The target was an OsmC family protein from Streptococcus, possibly a single domain of it. Its site consisted mainly of β-strands and adjoining loops, with a hydrophobic patch bordered by polar and charged side chains. The binder was an antibody Fv.

Target sequence: MYQTKIIGQDLYRVRSEGYGTSVKLFGQTKDGETPMSLLNIALAGCITMCVQGYFYRYHKEKQVPVTVDSRYEADFFQVRVNLPVALEASEQDKLSAYIDKHCRVKKLLREDLTIVIDFKV

Starting design: VH: QVQLVQSGAEVKKPGASVKVSCKAFGYTSTNSLSHWVRQAPGQGLEWVGWISFLFGFIRYAQKFQGRVTMTRDTSISTAYMELSRLRSDDTAVYYCAREFFGPERGYSYYWGQGTMVTVSS VL: DIQMTQSPSSVSASVGDRVTIACQASQSVKKKLNWYQQRPGKAPQLLIYKRKNLASGVPSRFSGSGSGTDFTLTINSLQPEDFATYYCQQTGNQRHTFGGGTKLEIK

A model of the two together, with the target as the first chain:
Amino acid sequence: MYQTKIIGQDLYRVRSEGYGTSVKLFGQTKDGETPMSLLNIALAGCITMCVQGYFYRYHKEKQVPVTVDSRYEADFFQVRVNLPVALEASEQDKLSAYIDKHCRVKKLLREDLTIVIDFKV
Amino acid sequence: QVQLVQSGAEVKKPGASVKVSCKAFGYTSTNSLSHWVRQAPGQGLEWVGWISFLFGFIRYAQKFQGRVTMTRDTSISTAYMELSRLRSDDTAVYYCAREFFGPERGYSYYWGQGTMVTVSS
Amino acid sequence: DIQMTQSPSSVSASVGDRVTIACQASQSVKKKLNWYQQRPGKAPQLLIYKRKNLASGVPSRFSGSGSGTDFTLTINSLQPEDFATYYCQQTGNQRHTFGGGTKLEIK
């Protein structure tokens, strides 16, 4: 179960109360994170954690230096996973399948979105 | 009208390489995927791979991994496919297709006219 | 790769008939299935995307249905221009695959 309280402040300015540090949201990216940019963060964060889980599960590594860049426009997510080592094509497929199985945020999105994920060193 | 124009027919010997180009006219958004699909004489469609225009993300069909290279030039809205170590069973018409996600024109999908590649001794 | 099986491989029909073409995936592709029409000597054209959405300019006599592993293209009241080969394609993972095609011929 997930709960949050959102407190409105000025027009198009809000803050959260939840499980830790308050999150501020704005109407435009020039001011800070927006509801849409936060959705993009949630997807990228979930993919990052799935990648961390994959390396722990199959390679027993707890401290993989992974970064993820994510861009969204018009029902099209482009997600770059930057890894410390190159993966063979077959292992990229296994990692992609692992993300598809375990990323709950990705599963909640409209299933007709196009989400492409690339693995880079 | 959106139009994809491919480079001309090629005749190659076994062991050579071929590079096919595909230029988009009329609508050139980088929020798009460029696909390559081939069709041997009298046969069905076979997907070769895709490249994303903005970031250059790539996926190849397993069959072509190690022999195909896809690139693009965003400044001229042109995608390229190079297939190396050609053999006679690579003889086919090679199509490009462009998948546009919007937002300006919504989802759309266009095909080039095809490029005949003949591999013979 | 996800294997795509189309059936039948060919079908003979008359103008005005209703035709149904099936496509089966080896594992779930959810709703991510496209249909293409290819007339002889021409490039393919997108007919239906994401199992049921008609591409721009496609007549309403075409419809698509299904999800998961089983999909159907239906053509109601065939017209002379509909005699072509039809291909399904899954886009459910990042390595897209085509079915083997269904050739629709004049009876």

Numbering runs sequentially along each chain; binder residues are marked VH or VL, and unmarked residues belong to the target. At the start, the VH loops covered the hydrophobic F76 and V116 and reached R71, E73, Q78 and D118, while VL lay along E111 to I117.

All structures and changes in binding described here were computed by a model that judged predicted interfaces, and none was measured. A script made each design from the running best, initially the starting design.

## Design 1: VH 31 and 57, VL 50

The replacements were N to H at VH position 31, F to M at VH position 57 and K to G at VL position 50. The modelled interface deteriorated. VH N31 had hydrogen-bonded to the E73 backbone, VH F57 had covered Q78, V79, R80 and D118, and VL K50 had bonded to the D112 backbone. The variant could not be placed reliably, so the responsible change remained unknown.

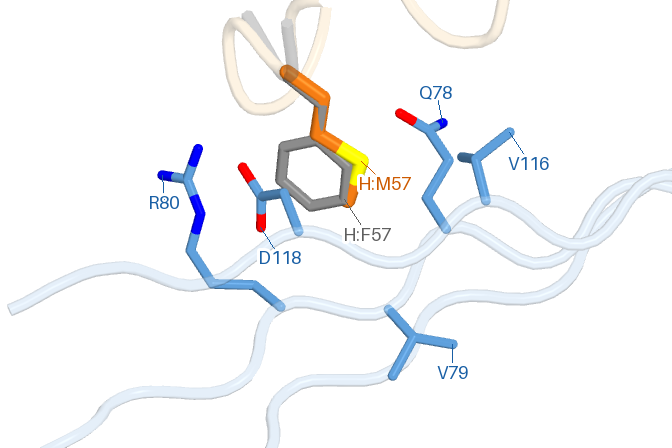
F to M at VH position 57 near Q78, R80 and D118, with the old side chain gray, the new one orange and target residues blue. Each close-up shows one of several predicted models, with close polar atoms joined by dashes; the discussion ignores those that don't recur across predictions.

## Design 2: VH 31

N to G at VH position 31, in CDR-H1, was predicted to weaken binding greatly. Asparagine had both rested against E73 and bonded to its backbone. No dependable pose emerged, but glycine's lack of a side chain and greater flexibility could explain the loss.

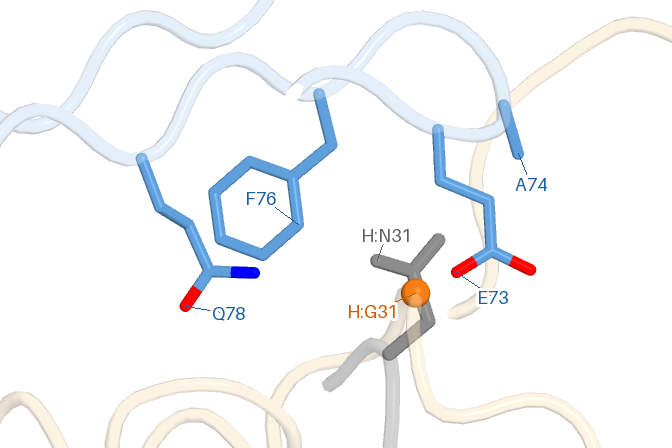
N to G at VH position 31, beside E73, A74 and F76.

## Design 3: VH 103

With P to E at VH position 103, the design was inferior by the score. This CDR-H3 proline had lain against E73 and A74. Glutamate's placement was uncertain; in this setting, it may have loosened the loop or brought like charge near E73.

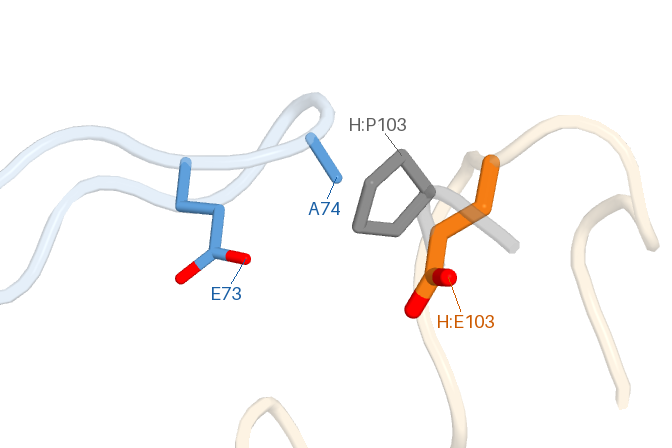
P to E at VH position 103, beside E73 and A74.

## Design 4: VL 31, 50 and 94

VL received K to Y at position 31, K to E at position 50 and Q to Y at position 94. The modelled interface deteriorated sharply. The original residues had supplied, respectively, a salt bridge to E111 and hydrogen bonds to the D112 and I117 backbones. The new contacts were unresolved, though losing positive charge beside an acidic loop plausibly contributed.

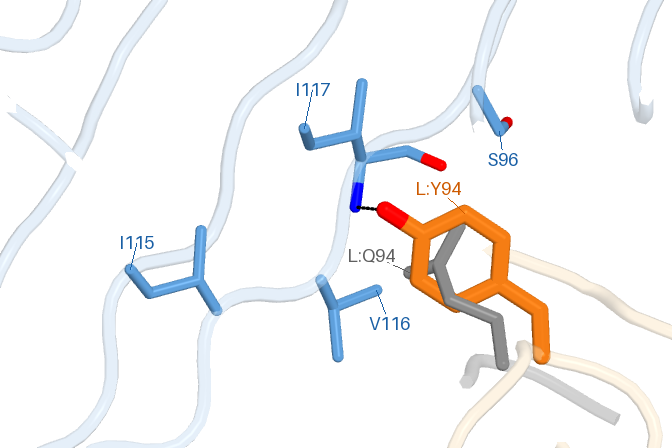
Q to Y at VL position 94, near I115, V116 and I117.

## Design 5: VH 31, 52 and 103

Combining N to D at position 31, S to R at position 52 and P to L at position 103, all in VH, gave a far inferior design by the score. VH N31 and VH P103 had both contacted E73, while VH S52 had only grazed Q78. Repulsion from E73 or crowding by arginine was possible, but there was no trustworthy structure to check.

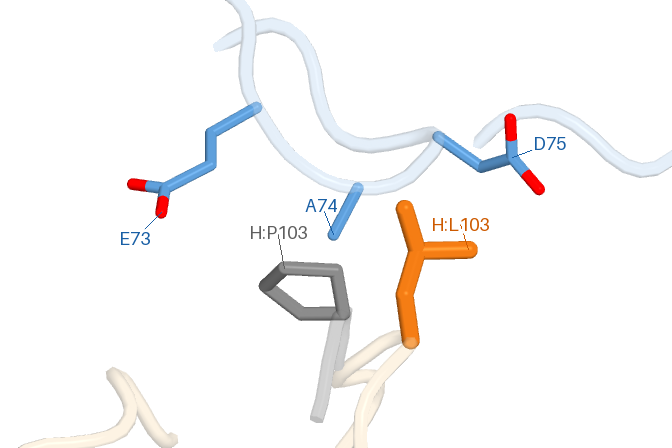
P to L at VH position 103, beside E73, A74 and D75.

## Design 6: VH 101, VL 94 and 95

F to I at VH position 101 came with Q to T at VL position 94 and R to Y at VL position 95. Predicted binding weakened greatly. VH F101 had packed against F76 and T114, VL Q94 had bonded to the I117 backbone, and VL R95 had paired with D93. With both CDR3 loops altered and the pose uncertain, the effects could not be separated.

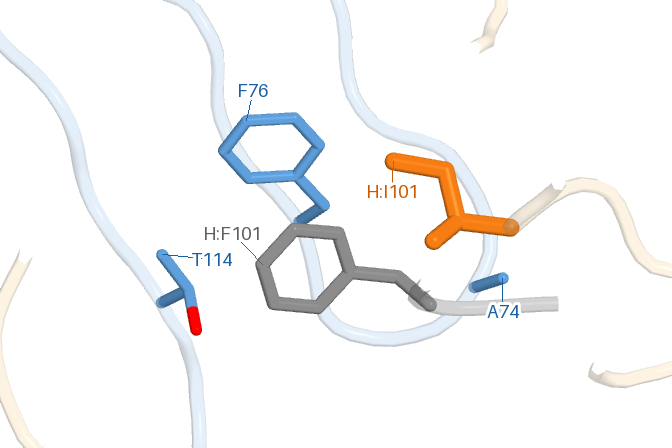
F to I at VH position 101, near F76 and T114.

## Design 7: VH 31

After N to V at VH position 31, the modelled interface deteriorated severely. Valine could not be positioned with confidence. Its branched, nonpolar side chain cannot hydrogen-bond, which suggested that similar size was insufficient to replace asparagine beside E73.

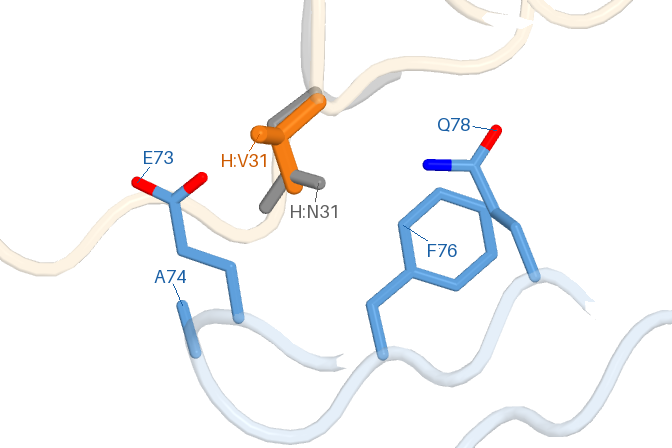
N to V at VH position 31, beside E73, A74 and F76.

## Design 8: VL 32

K to S at VL position 32 left predicted binding about the same. This CDR-L1 lysine had bonded to the L113 backbone, whereas serine made no lasting contact. VL Q94 gained a hydrogen bond to the I115 backbone, perhaps compensating. The replacement was not kept.

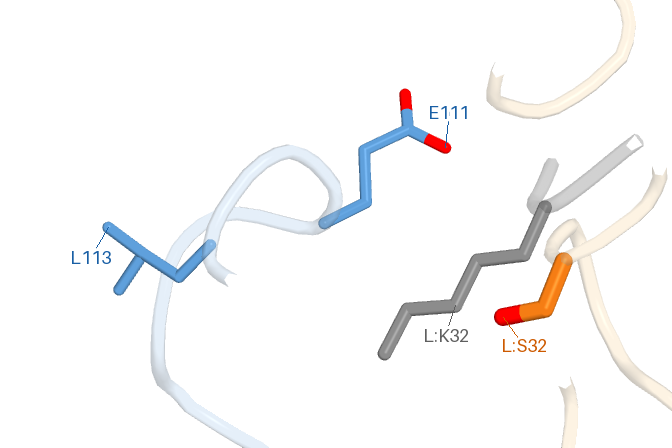
K to S at VL position 32, near E111 and L113.

## Design 9: VH 57

F to Q at VH position 57, in CDR-H2, was comparable to the running best by the score. Broad aromatic packing gave way to hydrogen bonds with D118 and the V79 backbone. Among other shifts, VH N31 gained a bond to Q78 and VH R59 lost its salt bridge to D118. Gains and losses apparently balanced, and phenylalanine stayed.

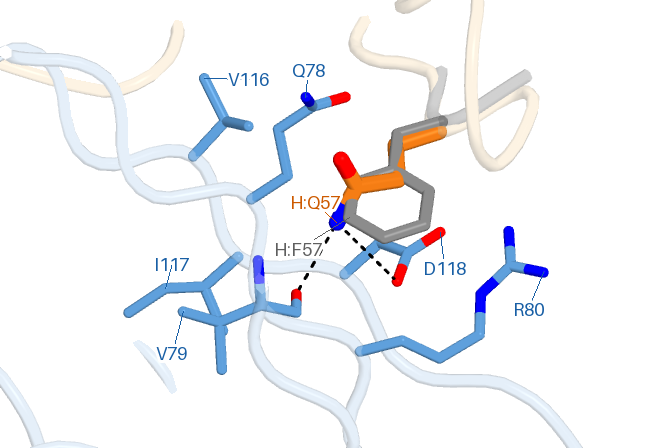
F to Q at VH position 57, near Q78, V79 and D118.

## Design 10: VH 54 and 103, VL 94

This design combined L to A at VH position 54, P to E at VH position 103 and Q to F at VL position 94. The modelled interface held roughly level. VH A54 lost leucine's contact with R71, VH E103 only brushed A74, and VL F94 met D93 and S96 instead of V116 and I117. New hydrogen bonds, from the VH I58 backbone to D118 and from VH R59 to S96, may have offset the losses. None of the replacements was carried forward.

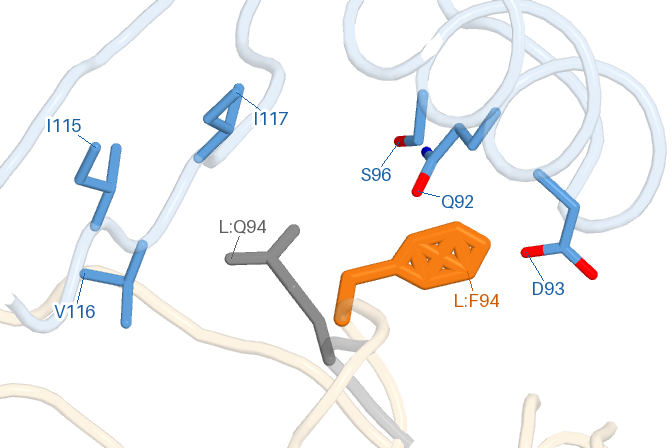
Q to F at VL position 94, near D93, S96 and I117.

## Design 11: VH 57 and 59, VL 30

F to D at VH position 57, R to H at VH position 59 and K to R at VL position 30 were together predicted to weaken binding markedly. VH F57 had lain against D118 and VH R59 had formed a salt bridge with it, while VL K30 had scarcely reached E111. The new arrangement was uncertain, but adding an acid and removing a positive charge near D118 was probably unfavorable.

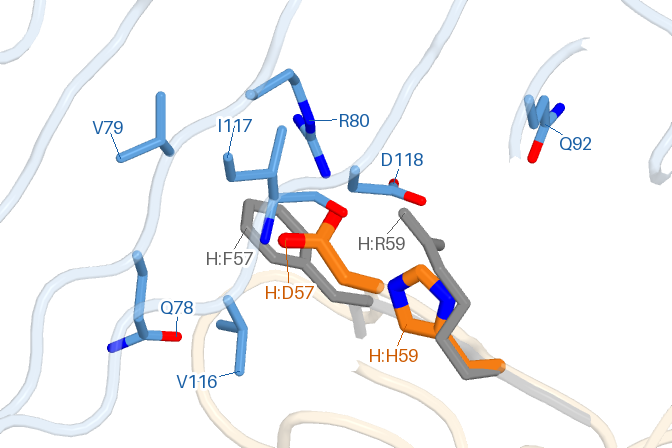
F to D at VH position 57 and R to H at VH position 59, laid onto the earlier design's pose near R80, I117 and D118.

## Design 12: VH 33

L to F at VH position 33 proved far inferior by the score. This CDR-H1 leucine had sat against F76 and V116. The larger, rigid ring may not have fitted there, although no reliable pose was available to show a clash.

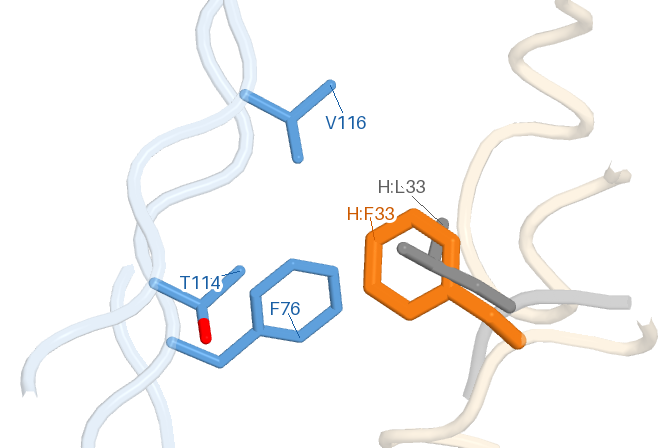
L to F at VH position 33, near F76 and V116.

## Design 13: VH 55, 57 and 103

VH received F to Q at position 55, F to D at position 57 and P to Y at position 103. The modelled interface deteriorated greatly. The phenylalanines had covered the strand surface from R71 across Q78 to D118, and proline had met E73 and A74. Losing that cover was a plausible cause, but the new contacts could not be established.

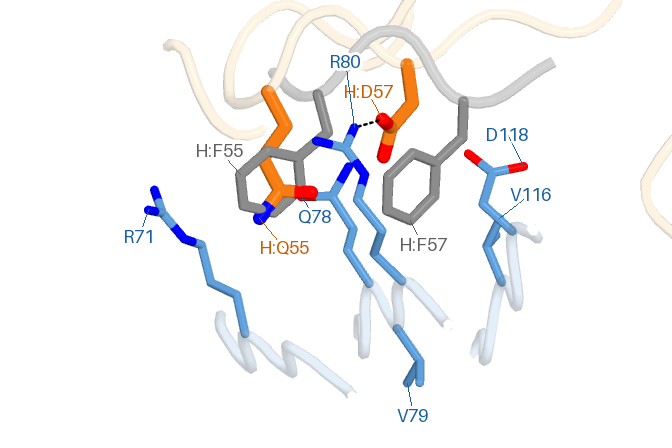
F to D at VH position 57 and F to Q at VH position 55, near R71, Q78 and D118.

## Design 14: VL 50

Predicted binding was essentially unchanged by K to R at VL position 50, in CDR-L2. Arginine still leaned on D112 but lacked lysine's hydrogen bond to its backbone. VL K30 and VL K32 gained contacts with E111 and D112, respectively. Retaining positive charge may have sufficed, and the starting design remained the running best.

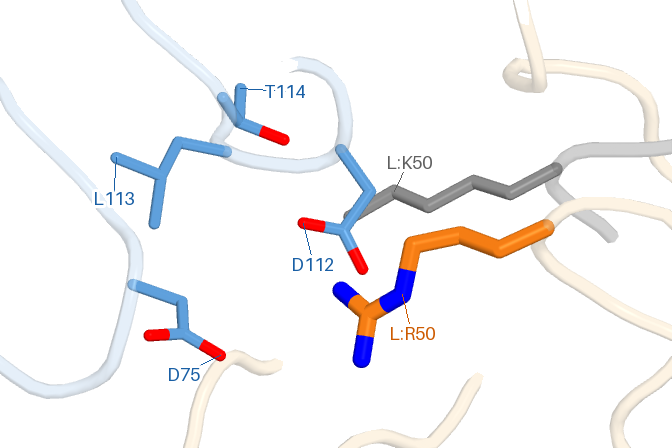
K to R at VL position 50, near D112 and L113.

## Design 15: VH 33, 52 and 57

The VH replacements were L to I at position 33, S to T at position 52 and F to I at position 57. The modelled interface improved greatly, and all three entered the running best.

VH I33 kept contact with F76 but gave up V116. Where serine had hardly reached Q78, VH T52 hydrogen-bonded to it and packed against both Q78 and F76. VH I57 retained Q78 and D118 while exchanging V79 and R80 for V116. Nearby, VH F55 gained contacts with D69 and R80, and its backbone bonded to Q78.

These compact, β-branched residues may have seated CDR-H2 more snugly on the strands, outweighing losses that included the VH R59 salt bridge to D118 and the VL Q94 bond to I117. No replacement was tested alone, so the credit belonged to the set.

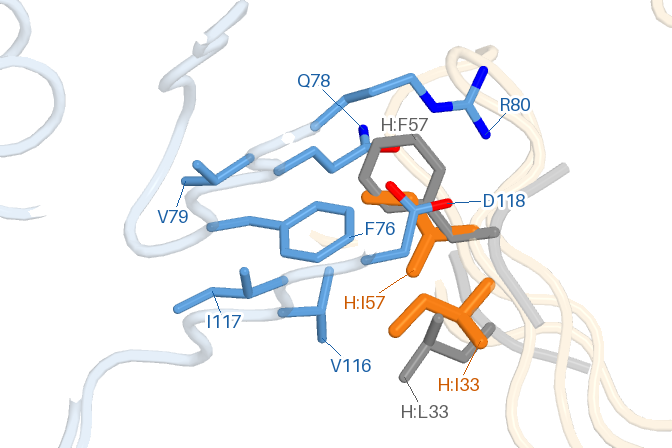
F to I at VH position 57 and L to I at VH position 33, near F76, Q78 and V116.

## Design 16: VH 54

L to A at VH position 54, now made alone, was superior by the score and joined the running best. Both leucine and alanine rested against R71, so the contacts did not explain the gain. In design 10, among different neighbors, the same alanine had not held that contact.

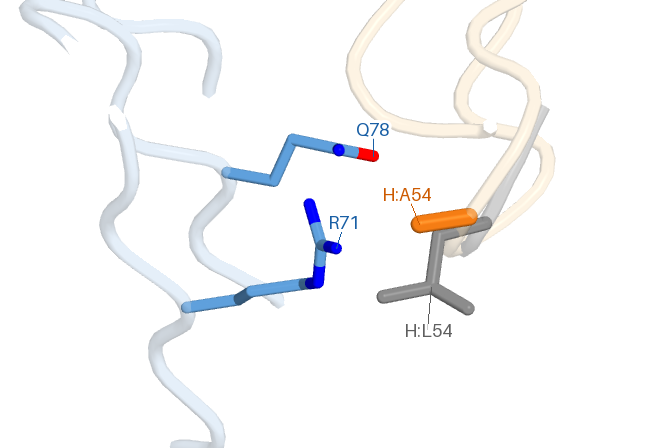
L to A at VH position 54, near R71 and Q78.

## Design 17: VH 31

N to G at VH position 31, repeated on the updated running best, was predicted to weaken binding. Asparagine had bonded to R71 and the E73 backbone while packing against E73; glycine offered only a bond from its own backbone to E73. VH P103 also lost contact with E73. New hydrogen bonds from VH S29 and VH T30 may have softened the loss relative to design 2, but asparagine stayed.

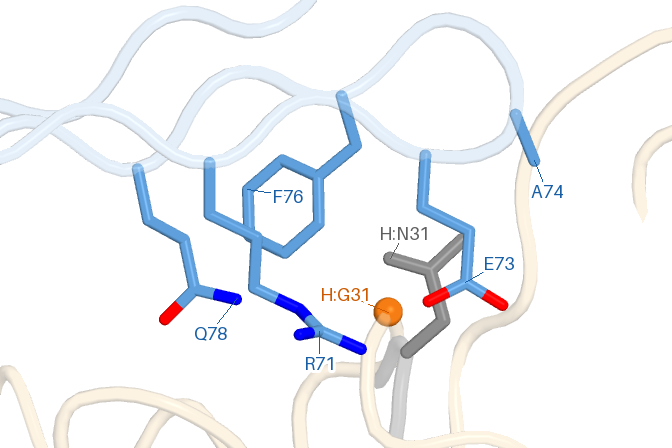
N to G at VH position 31, near R71, E73 and Q78.

## What the predictions favored

The overall best was design 16, carrying I33, T52, A54 and I57 in VH. It was far superior to the start by the score, with moderate confidence in its predicted interface.

Final design: VH: QVQLVQSGAEVKKPGASVKVSCKAFGYTSTNSISHWVRQAPGQGLEWVGWITFAFGIIRYAQKFQGRVTMTRDTSISTAYMELSRLRSDDTAVYYCAREFFGPERGYSYYWGQGTMVTVSS VL: DIQMTQSPSSVSASVGDRVTIACQASQSVKKKLNWYQQRPGKAPQLLIYKRKNLASGVPSRFSGSGSGTDFTLTINSLQPEDFATYYCQQTGNQRHTFGGGTKLEIK

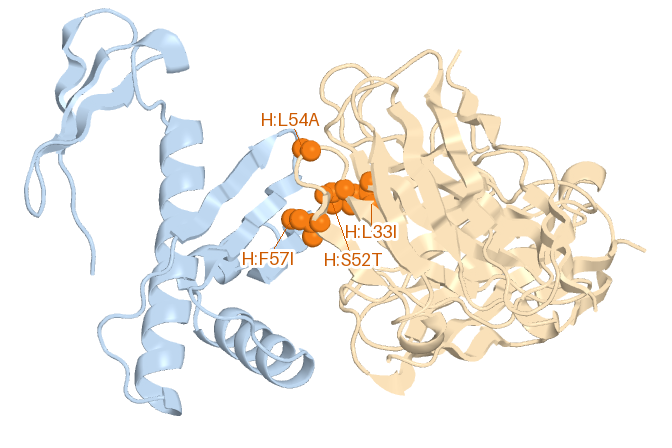
The whole final complex, with the target pale blue, the binder pale orange and side chains differing from the start as orange spheres.

The predictions favored compact side chains over F76, Q78 and V116: VH I33, T52 and I57 as a set, combining nonpolar packing with a hydroxyl for Q78. The aromatic VH W50, F55 and F101 completed that surface, and in this setting a small alanine at VH position 54 suited R71. Beside E73, asparagine was preferred at VH position 31, and no design replacing VH P103 came out ahead.

At the edges, VH R59 bonded to the I117 backbone and VL lysines faced the acidic E111 and D112 loop, where serine at VL position 32 or arginine at VL position 50 was tolerated. The predictions argued against glycine or valine at VH position 31 and phenylalanine at VH position 33. Less certainly, because the evidence came from combined replacements, they also disfavored acidic residues facing D112 or D118.